Sequential Mutations in a Minibinder against a SnoaL-like Domain-Containing Protein

The target was a SnoaL-like domain-containing protein from Actinomycetota, and the binder was a minibinder of 63 residues. All structures and outcomes described here were computed, not measured in any binding experiment.

Target sequence: MTTQLSPAVDHFLAAVEAAEIDGCNVWSPDAVVDATVPNWRFHISGQDAIRAEYAKWFADPGTFEQLRRLPTEDGEVVEYTLAWTEDGVSHAAHHIHLLTVERGLIVADTVVCGGRWPASLLAEMARSA

Starting binder sequence: SRKERVQKALDEILANSDKKSYIFSLKGLDAEEIFELFREVVNNEKVQPAMIKGGKLLVRFIQ

Predicted complex (target, then binder):
Amino acid sequence: MTTQLSPAVDHFLAAVEAAEIDGCNVWSPDAVVDATVPNWRFHISGQDAIRAEYAKWFADPGTFEQLRRLPTEDGEVVEYTLAWTEDGVSHAAHHIHLLTVERGLIVADTVVCGGRWPASLLAEMARSA
Amino acid sequence: SRKERVQKALDEILANSDKKSYIFSLKGLDAEEIFELFREVVNNEKVQPAMIKGGKLLVRFIQ
């Protein structure tokens, strides 16, 4: 297997941006997610459970900012900030995924989600920078 | 070592946990170190939320 970008990851990212995770079939049936979120870490086993969880994470259409993809021997490292609007309020979250891809499907995803940043907090931090 | 660099960064960030927020420069860390640091920071009970922007790790502390 050569180190190159994966169509499964293309489809995952498109589904995230469009909030179409419910119809997304990029995981193997026995795929595993190891998720770290603020104050919590947990595992998800199985494509159906992963889809259900990520449908909650990515419920609103968004825009990628600072999207970076780095191919690895086993898959990809994917880093991005996702920006979206909820009830008229802008939000963002920063994610890094370590993805393992086998036979065209995501089989493992170690993800860190930094939590949600409303626009006012981001503006405050930018003034400090 | 890689682990030592990540631990040093984490220690510096958490030494400021009595503040409202902290901005840590990621300069000098490679992608693996950045991932590990981000995960350790996010998993910490005093942090909510965290963000990477412009080569900096932005951290808010609760209480």

The first design carried Q48N, in the binder's second strand. If the starting binder was edited by Q48N, it was predicted to bind the target more strongly. Q48 had packed against the target's P38, and N48 did the same. Nearby, the binder's M51 gained contact with the target's L122 and lost T81. These small shifts do not clearly explain the gain. Q48N was carried forward into the template.

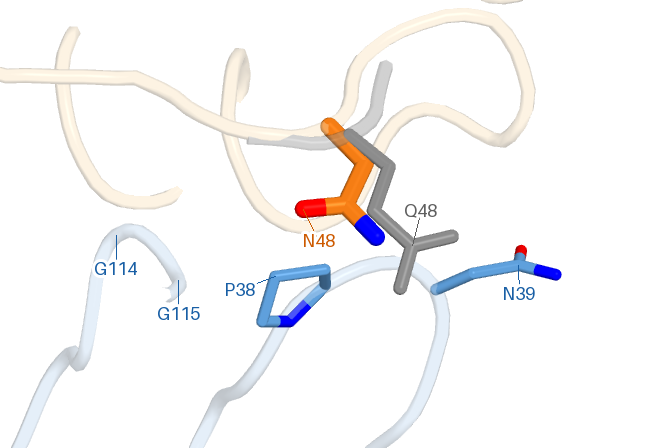
Close-up of Q48N, with the old side chain in gray, the new one in orange and target residues P38, N39, G114 and G115 in blue. In every panel, a dashed line is a polar contact in that particular model; some don't hold up in repeat predictions, and the text doesn't count them.

The next design added A50K, also in strand 2. In the presence of A50K, predicted binding to the target appeared greatly diminished. A50 had paired backbone to backbone with the target's G114, and its backbone also hydrogen-bonded to W117. The model of K50 gave no reliable placement, so its contacts cannot be read. A long, charged side chain probably fitted poorly where alanine had sat. The template was unchanged.

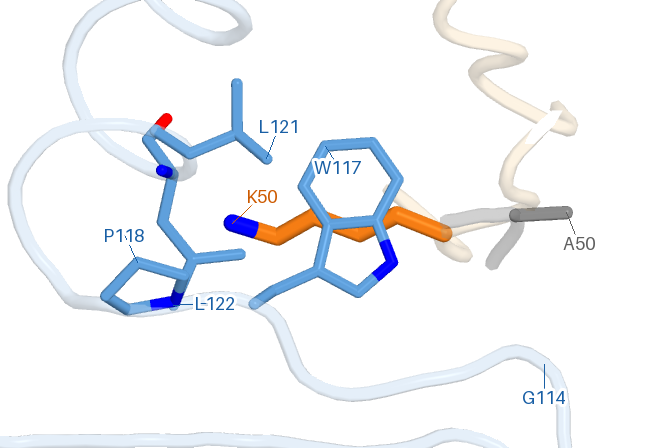
Close-up of A50K laid onto the earlier design's pose, with target residues G114, W117, P118, L121 and L122.

A50V was then combined with R60H, in strand 3. Applied to the template, the pair was predicted to disfavor binding strongly. R60 had packed on the target's L121 and formed a salt bridge with E124, while A50 held the backbone bonds described above. No trustworthy pose was obtained for either new residue. The added bulk of valine may have contributed, but the pair does not separate the two effects. Neither mutation was kept.

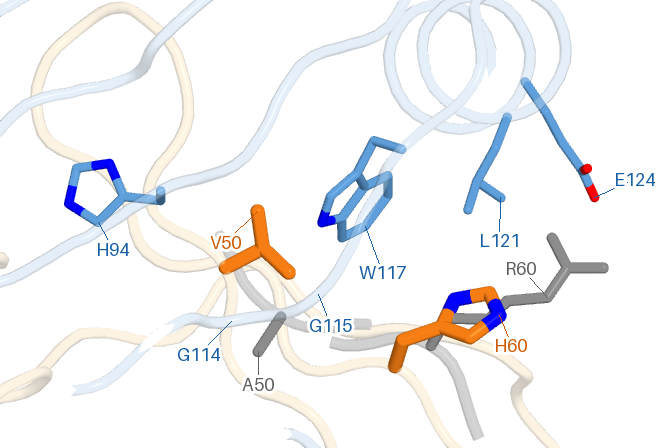
Close-up of A50V and R60H laid onto the earlier design's pose, with target residues H94, G114, G115, W117, L121 and E124.

F38Y and V42M, both in helix 2, were tested together. If the template was edited by this pair, it was predicted to bind the target far less strongly. Y38 kept the packing of F38 on the target's H94, I96, V112 and G114, and its side chain added hydrogen bonds to the backbone of H94 and G114. M42, however, lost V42's packing on T36 and V37 and its backbone pairing with N39. The binder's R39 gained a salt bridge with the target's D34, while the backbones of I52 and G54 lost hydrogen bonds to Q66. The lost backbone bonds may have outweighed the new polar contacts. Both mutations were dropped.

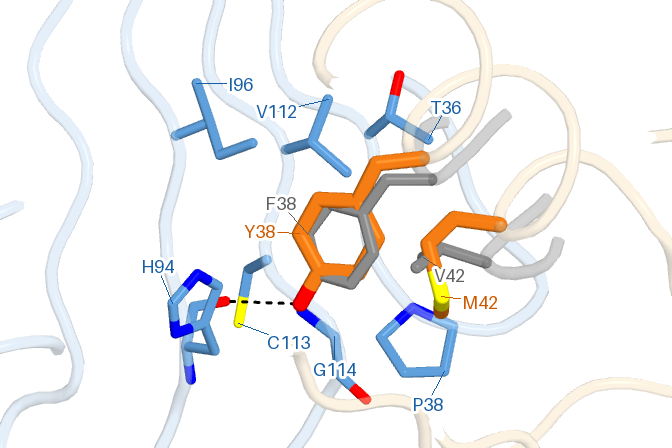
Close-up of F38Y and V42M, with target residues T36, P38, H94, I96, V112, C113 and G114.

F38L came next, paired with E45R in the loop after helix 2. In the presence of both mutations, predicted binding appeared greatly diminished. L38 still packed on the target's I96 and V112 but no longer on H94 or G114. R45 packed on N39, which E45 had hardly reached, and the backbone of G54 lost its hydrogen bond to Q66. Leucine, smaller than phenylalanine and not aromatic, probably filled this site less well, though E45R may also have played a part. The template stood.

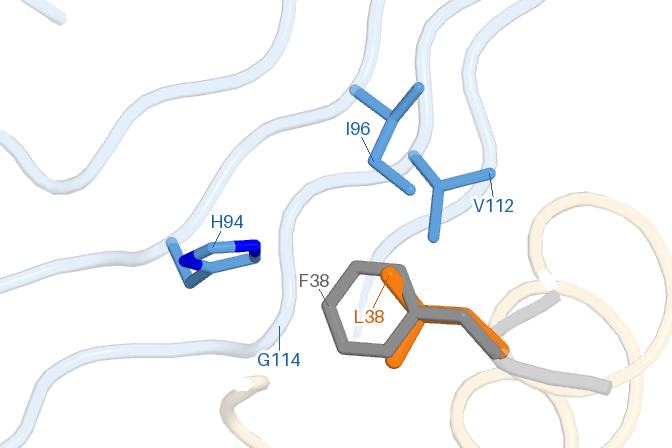
Close-up of F38L, with target residues H94, I96, V112 and G114.

K53A shortened a side chain in strand 2. Applied to the template, K53A was predicted to disfavor binding. K53 had packed on the target's Q66, whereas A53 made only marginal contact with it, and the neighboring I52 lost its backbone hydrogen bond to the same residue. The likely reason is that alanine was too short to cover Q66. K53 was retained.

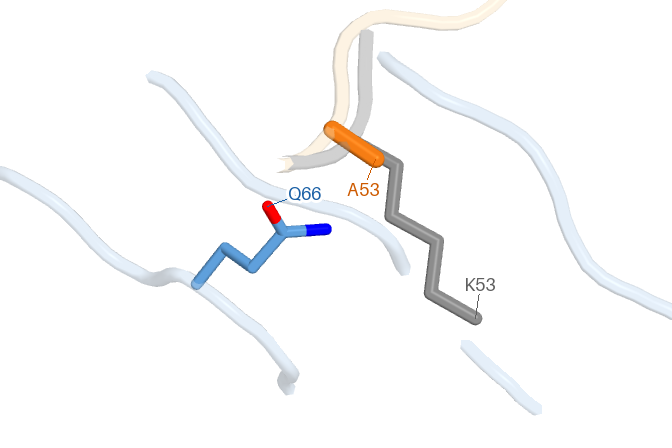
Close-up of K53A, with target residue Q66.

P49L changed the residue just before A50. If the template was edited by P49L, it was predicted to bind the target far less strongly. P49 had packed on the target's G115, R116, W117 and L121. The model did not settle L49 into a dependable position, so the loss cannot be traced to particular contacts. The larger side chain may simply have fitted poorly. P49 stayed in the template.

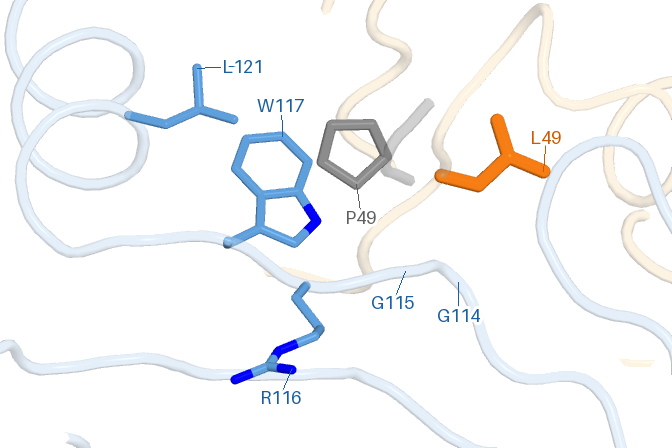
Close-up of P49L laid onto the earlier design's pose, with target residues G114, G115, R116, W117 and L121.

A50I returned to the neighboring position. In the presence of A50I, predicted binding appeared greatly diminished. Again the pose was too uncertain for the new contacts to be read. Isoleucine is uncharged, so charge cannot be the whole difficulty at position 50, and size is a plausible cause. The mutation was not kept.

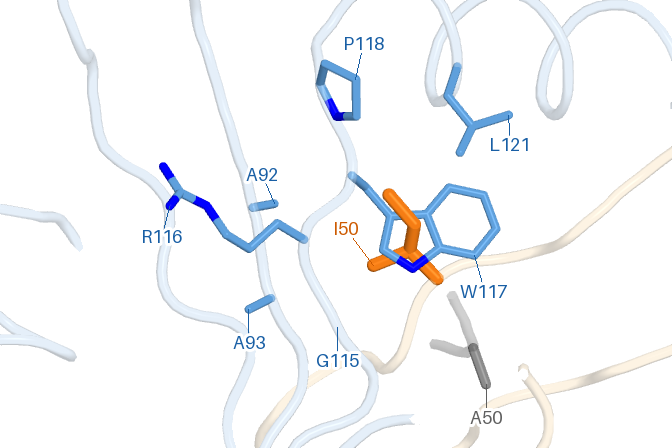
Close-up of A50I laid onto the earlier design's pose, with target residues A92, A93, G115, R116, W117, P118 and L121.

P49S placed a small polar residue at position 49. Applied to the template, P49S was predicted to favor binding. S49 gave up P49's packing on the target's G115, R116 and L121, but it still packed on W117 and formed a hydrogen bond with it. Elsewhere, V47 gained a backbone hydrogen bond to N39, M51 regained T81 and R60 reached W117. In exchange, V42 lost G114, N48 lost P38 and the backbone of I52 lost its bond to H94. The new hydrogen bond to W117 may have helped compensate for the lost packing. P49S joined Q48N in the template.

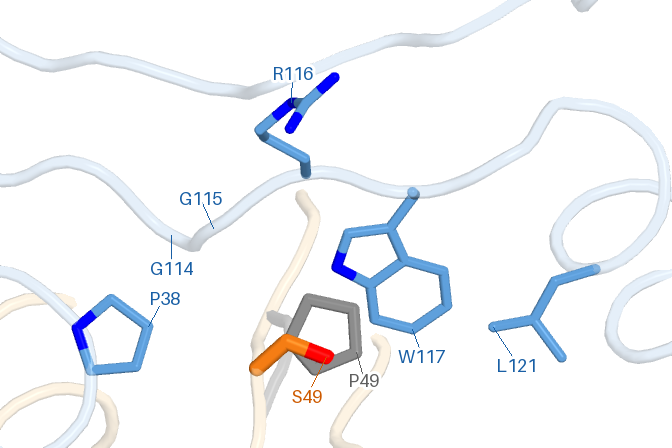
Close-up of P49S, with target residues P38, G114, G115, R116, W117 and L121.

I34V, in helix 2, was combined with N44R, in the following loop. If the template was edited by this pair, it was predicted to bind the target far less strongly. I34 had only grazed the target's I96, and V34 kept no steady contact. N44 and R44 alike made slight contact with N39. Farther away, S21 lost M125, V47 lost its backbone bond to N39 and M51 lost T81. The direct contacts do not account for so large a drop. Both mutations were discarded.

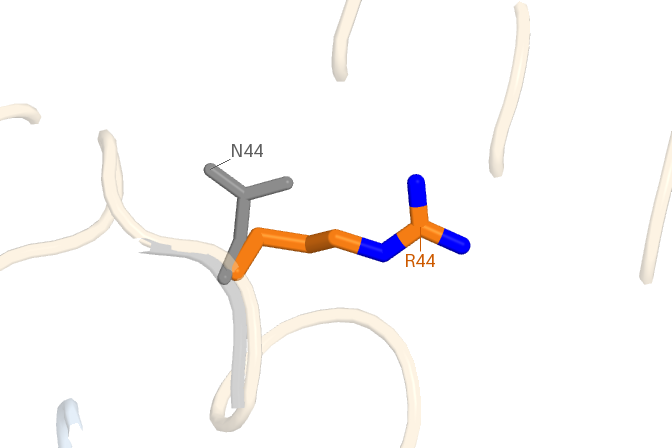
Close-up of N44R, with no target residue close enough to be drawn.

A50I was tested again, now beside S49 instead of P49. In the presence of A50I, predicted binding appeared diminished, though less severely than before. This time I50 was placed confidently: it kept the backbone bonds to the target's G114 and W117 and also packed on G114. V42 regained G114 but lost V37. The visible contacts were therefore largely intact and do not explain the loss; crowding by the larger side chain remains possible. The template kept A50.

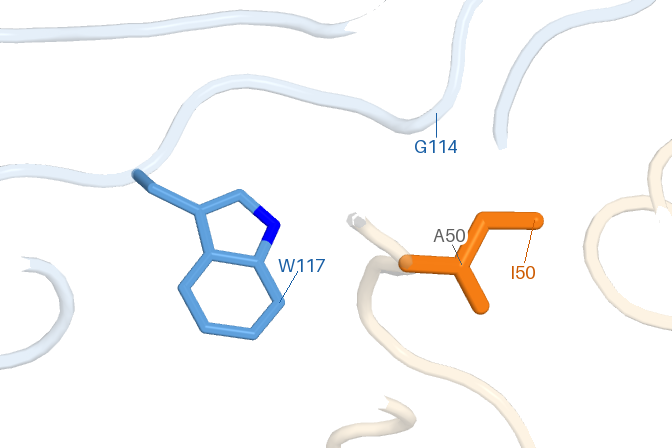
Close-up of A50I, with target residues G114 and W117.

A50E put a negative charge at the same position. Applied to the template, A50E was predicted to disfavor binding strongly. No reliable pose emerged for E50. Because lysine, of opposite charge, had also fared badly here, the sign of the charge is unlikely to be the main issue. A50 was retained.

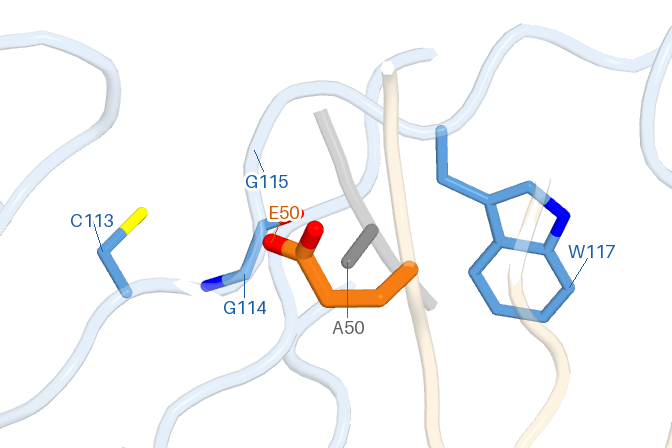
Close-up of A50E, with target residues C113, G114, G115 and W117.

R60H was next examined on its own. If the template was edited by R60H, it was predicted to bind the target just as strongly. R60 now packed on the target's W117, L121 and M125, and H60 kept the first two. The binder's K20 also gained a salt bridge with the target's E124. The retained packing probably explains the small effect. With no predicted gain, R60 remained.

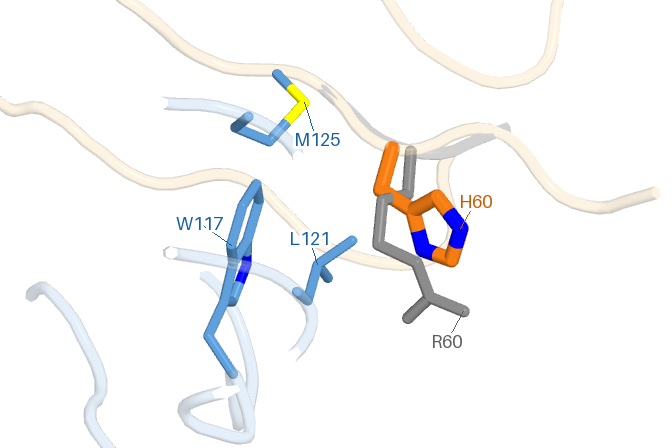
Close-up of R60H, with target residues W117, L121 and M125.

S21A, in strand 1, was joined to R39N, in helix 2. In the presence of both mutations, predicted binding appeared diminished. A21 packed on the target's M125 as S21 had. N39 kept R39's contact with V112 but lost T36, although it also removed a positive charge lying close to the target's R41. Shorter reach at position 39 may have cost more than the relief of charge repulsion, but the pair leaves this unproven. The template was unchanged.

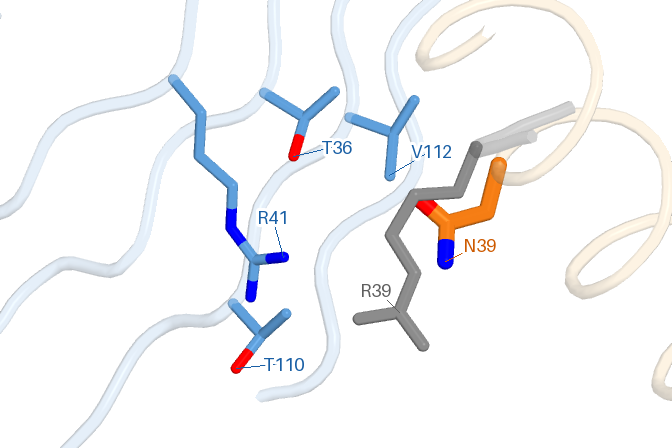
Close-up of R39N, with target residues T36, R41, T110 and V112.

A31Y and N43L introduced two larger side chains into helix 2. Applied to the template, the pair was predicted to favor binding. A31 had scarcely met the target's L70, while Y31 packed on both L70 and V77. L43 kept N43's contact with T36 and added W40. The backbone of N44 gained a hydrogen bond to N39, and that of A50 lost its bond to W117. Greater apolar contact is the likely reason, though the share of each mutation is unknown. Both were carried forward with Q48N and P49S.

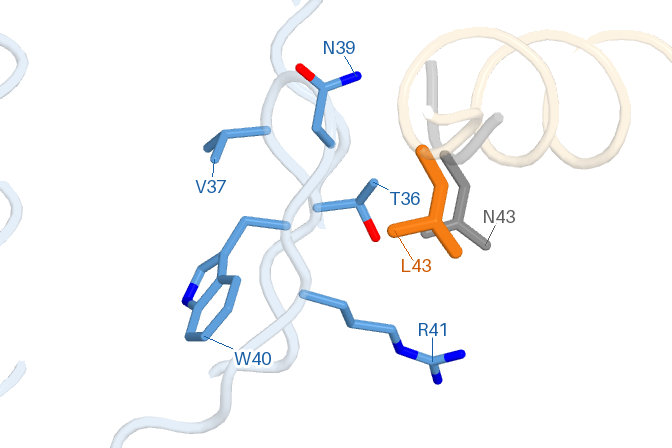
Close-up of N43L, with target residues T36, V37, N39, W40 and R41.

A50S was paired with K56F, in strand 3. If the template was edited by this pair, it was predicted to bind the target less strongly. S50 preserved the backbone pairing with the target's G114. F56 nearly lost the contact that K56 had made with A129, while Y31 gained E79. The lost contact at position 56 may have mattered, but serine's own effect was not isolated. Neither mutation was adopted.

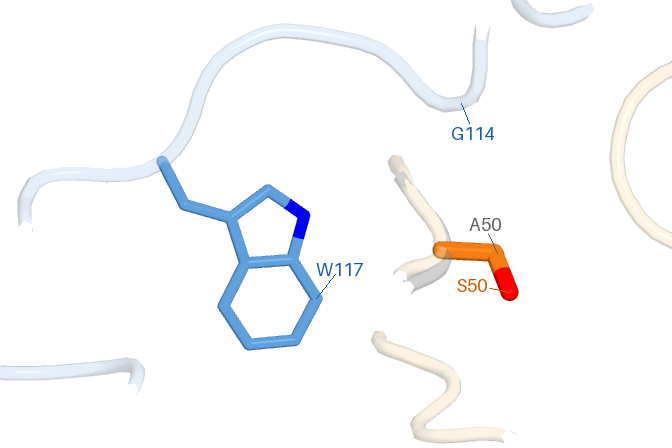
Close-up of A50S, with target residues G114 and W117.

I23V trimmed a side chain in strand 1. In the presence of I23V, predicted binding appeared unaffected. I23 had packed on the target's M125 and A129, whereas V23 only brushed A129. Contact at this position thus seems to have contributed little. I23 was kept.

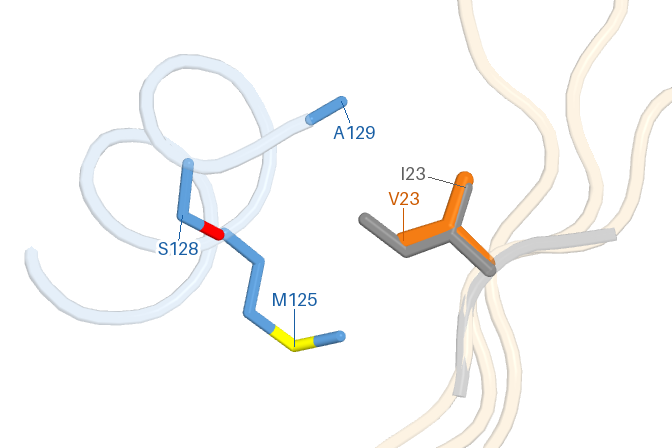
Close-up of I23V, with target residues M125, S128 and A129.

F38Y was finally combined with I52Y, in strand 2. Applied to the template, the pair was predicted to disfavor binding strongly. Y38 again retained F38's packing and bonded to the backbone of the target's H94 and G114, with a further hydrogen bond to H94 itself. Y52 packed on E79 and H94, but the backbone bond from I52 to Q66 was gone. S49 also lost its hydrogen bond to W117, M51 lost T81 and K53 lost L122, while A50 regained its backbone bond to W117. These scattered losses may have outweighed the added polar contacts. The template was left as it was.

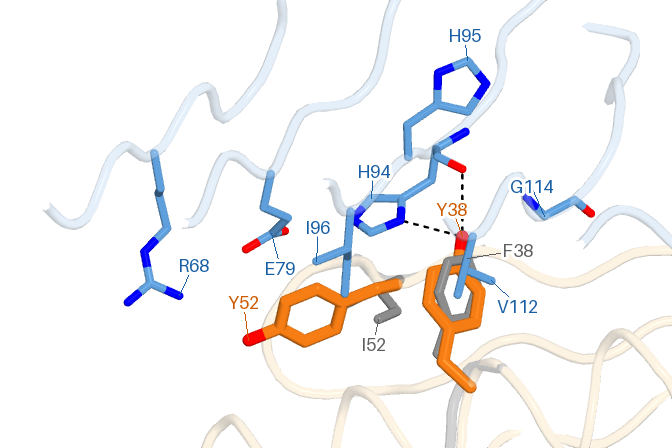
Close-up of F38Y and I52Y, with target residues R68, E79, H94, H95, I96, V112 and G114.

The best design overall therefore carried Q48N, P49S, A31Y and N43L, and was predicted to bind far more strongly than the starting binder.

Final binder sequence: SRKERVQKALDEILANSDKKSYIFSLKGLDYEEIFELFREVVLNEKVNSAMIKGGKLLVRFIQ

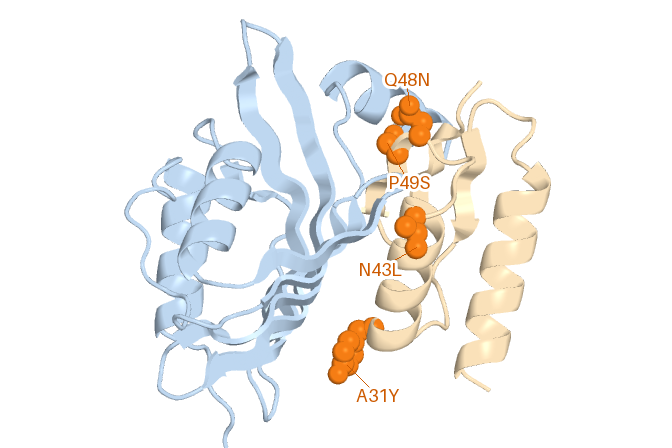
The whole final complex, with the target in pale blue, the binder in pale orange and the side chains that differ from the start shown as orange spheres.

Taken together, the predictions favored a binder whose helix 2 covered the target's sheet with apolar and aromatic side chains. F35 and F38 lay over I96 and V112, V42 packed on T36, V37 and P38, and Y31 and L43 extended the contact to L70, V77 and W40. Phenylalanine was the best residue tried at position 38, although every replacement there was tested with a second mutation. The gain from Y31 and L43 likewise belongs to the pair.

In strand 2, the predictions favored asparagine at position 48, serine at 49 and alanine at 50. Position 49 faced W117 and did better with a small polar residue than with proline or leucine. Position 50 paired with the backbone of G114, and lysine, glutamate and isoleucine were all unfavorable there; valine and serine also failed, but only in pairs. Large side chains are thus best avoided at 50. A long side chain was preferred over alanine at 53.

Positions 23 and 60 were more tolerant: valine and histidine, respectively, changed little when tested alone. The evidence on positions 21, 34, 39, 44, 45 and 56 came only from paired mutations, so advice there must remain tentative.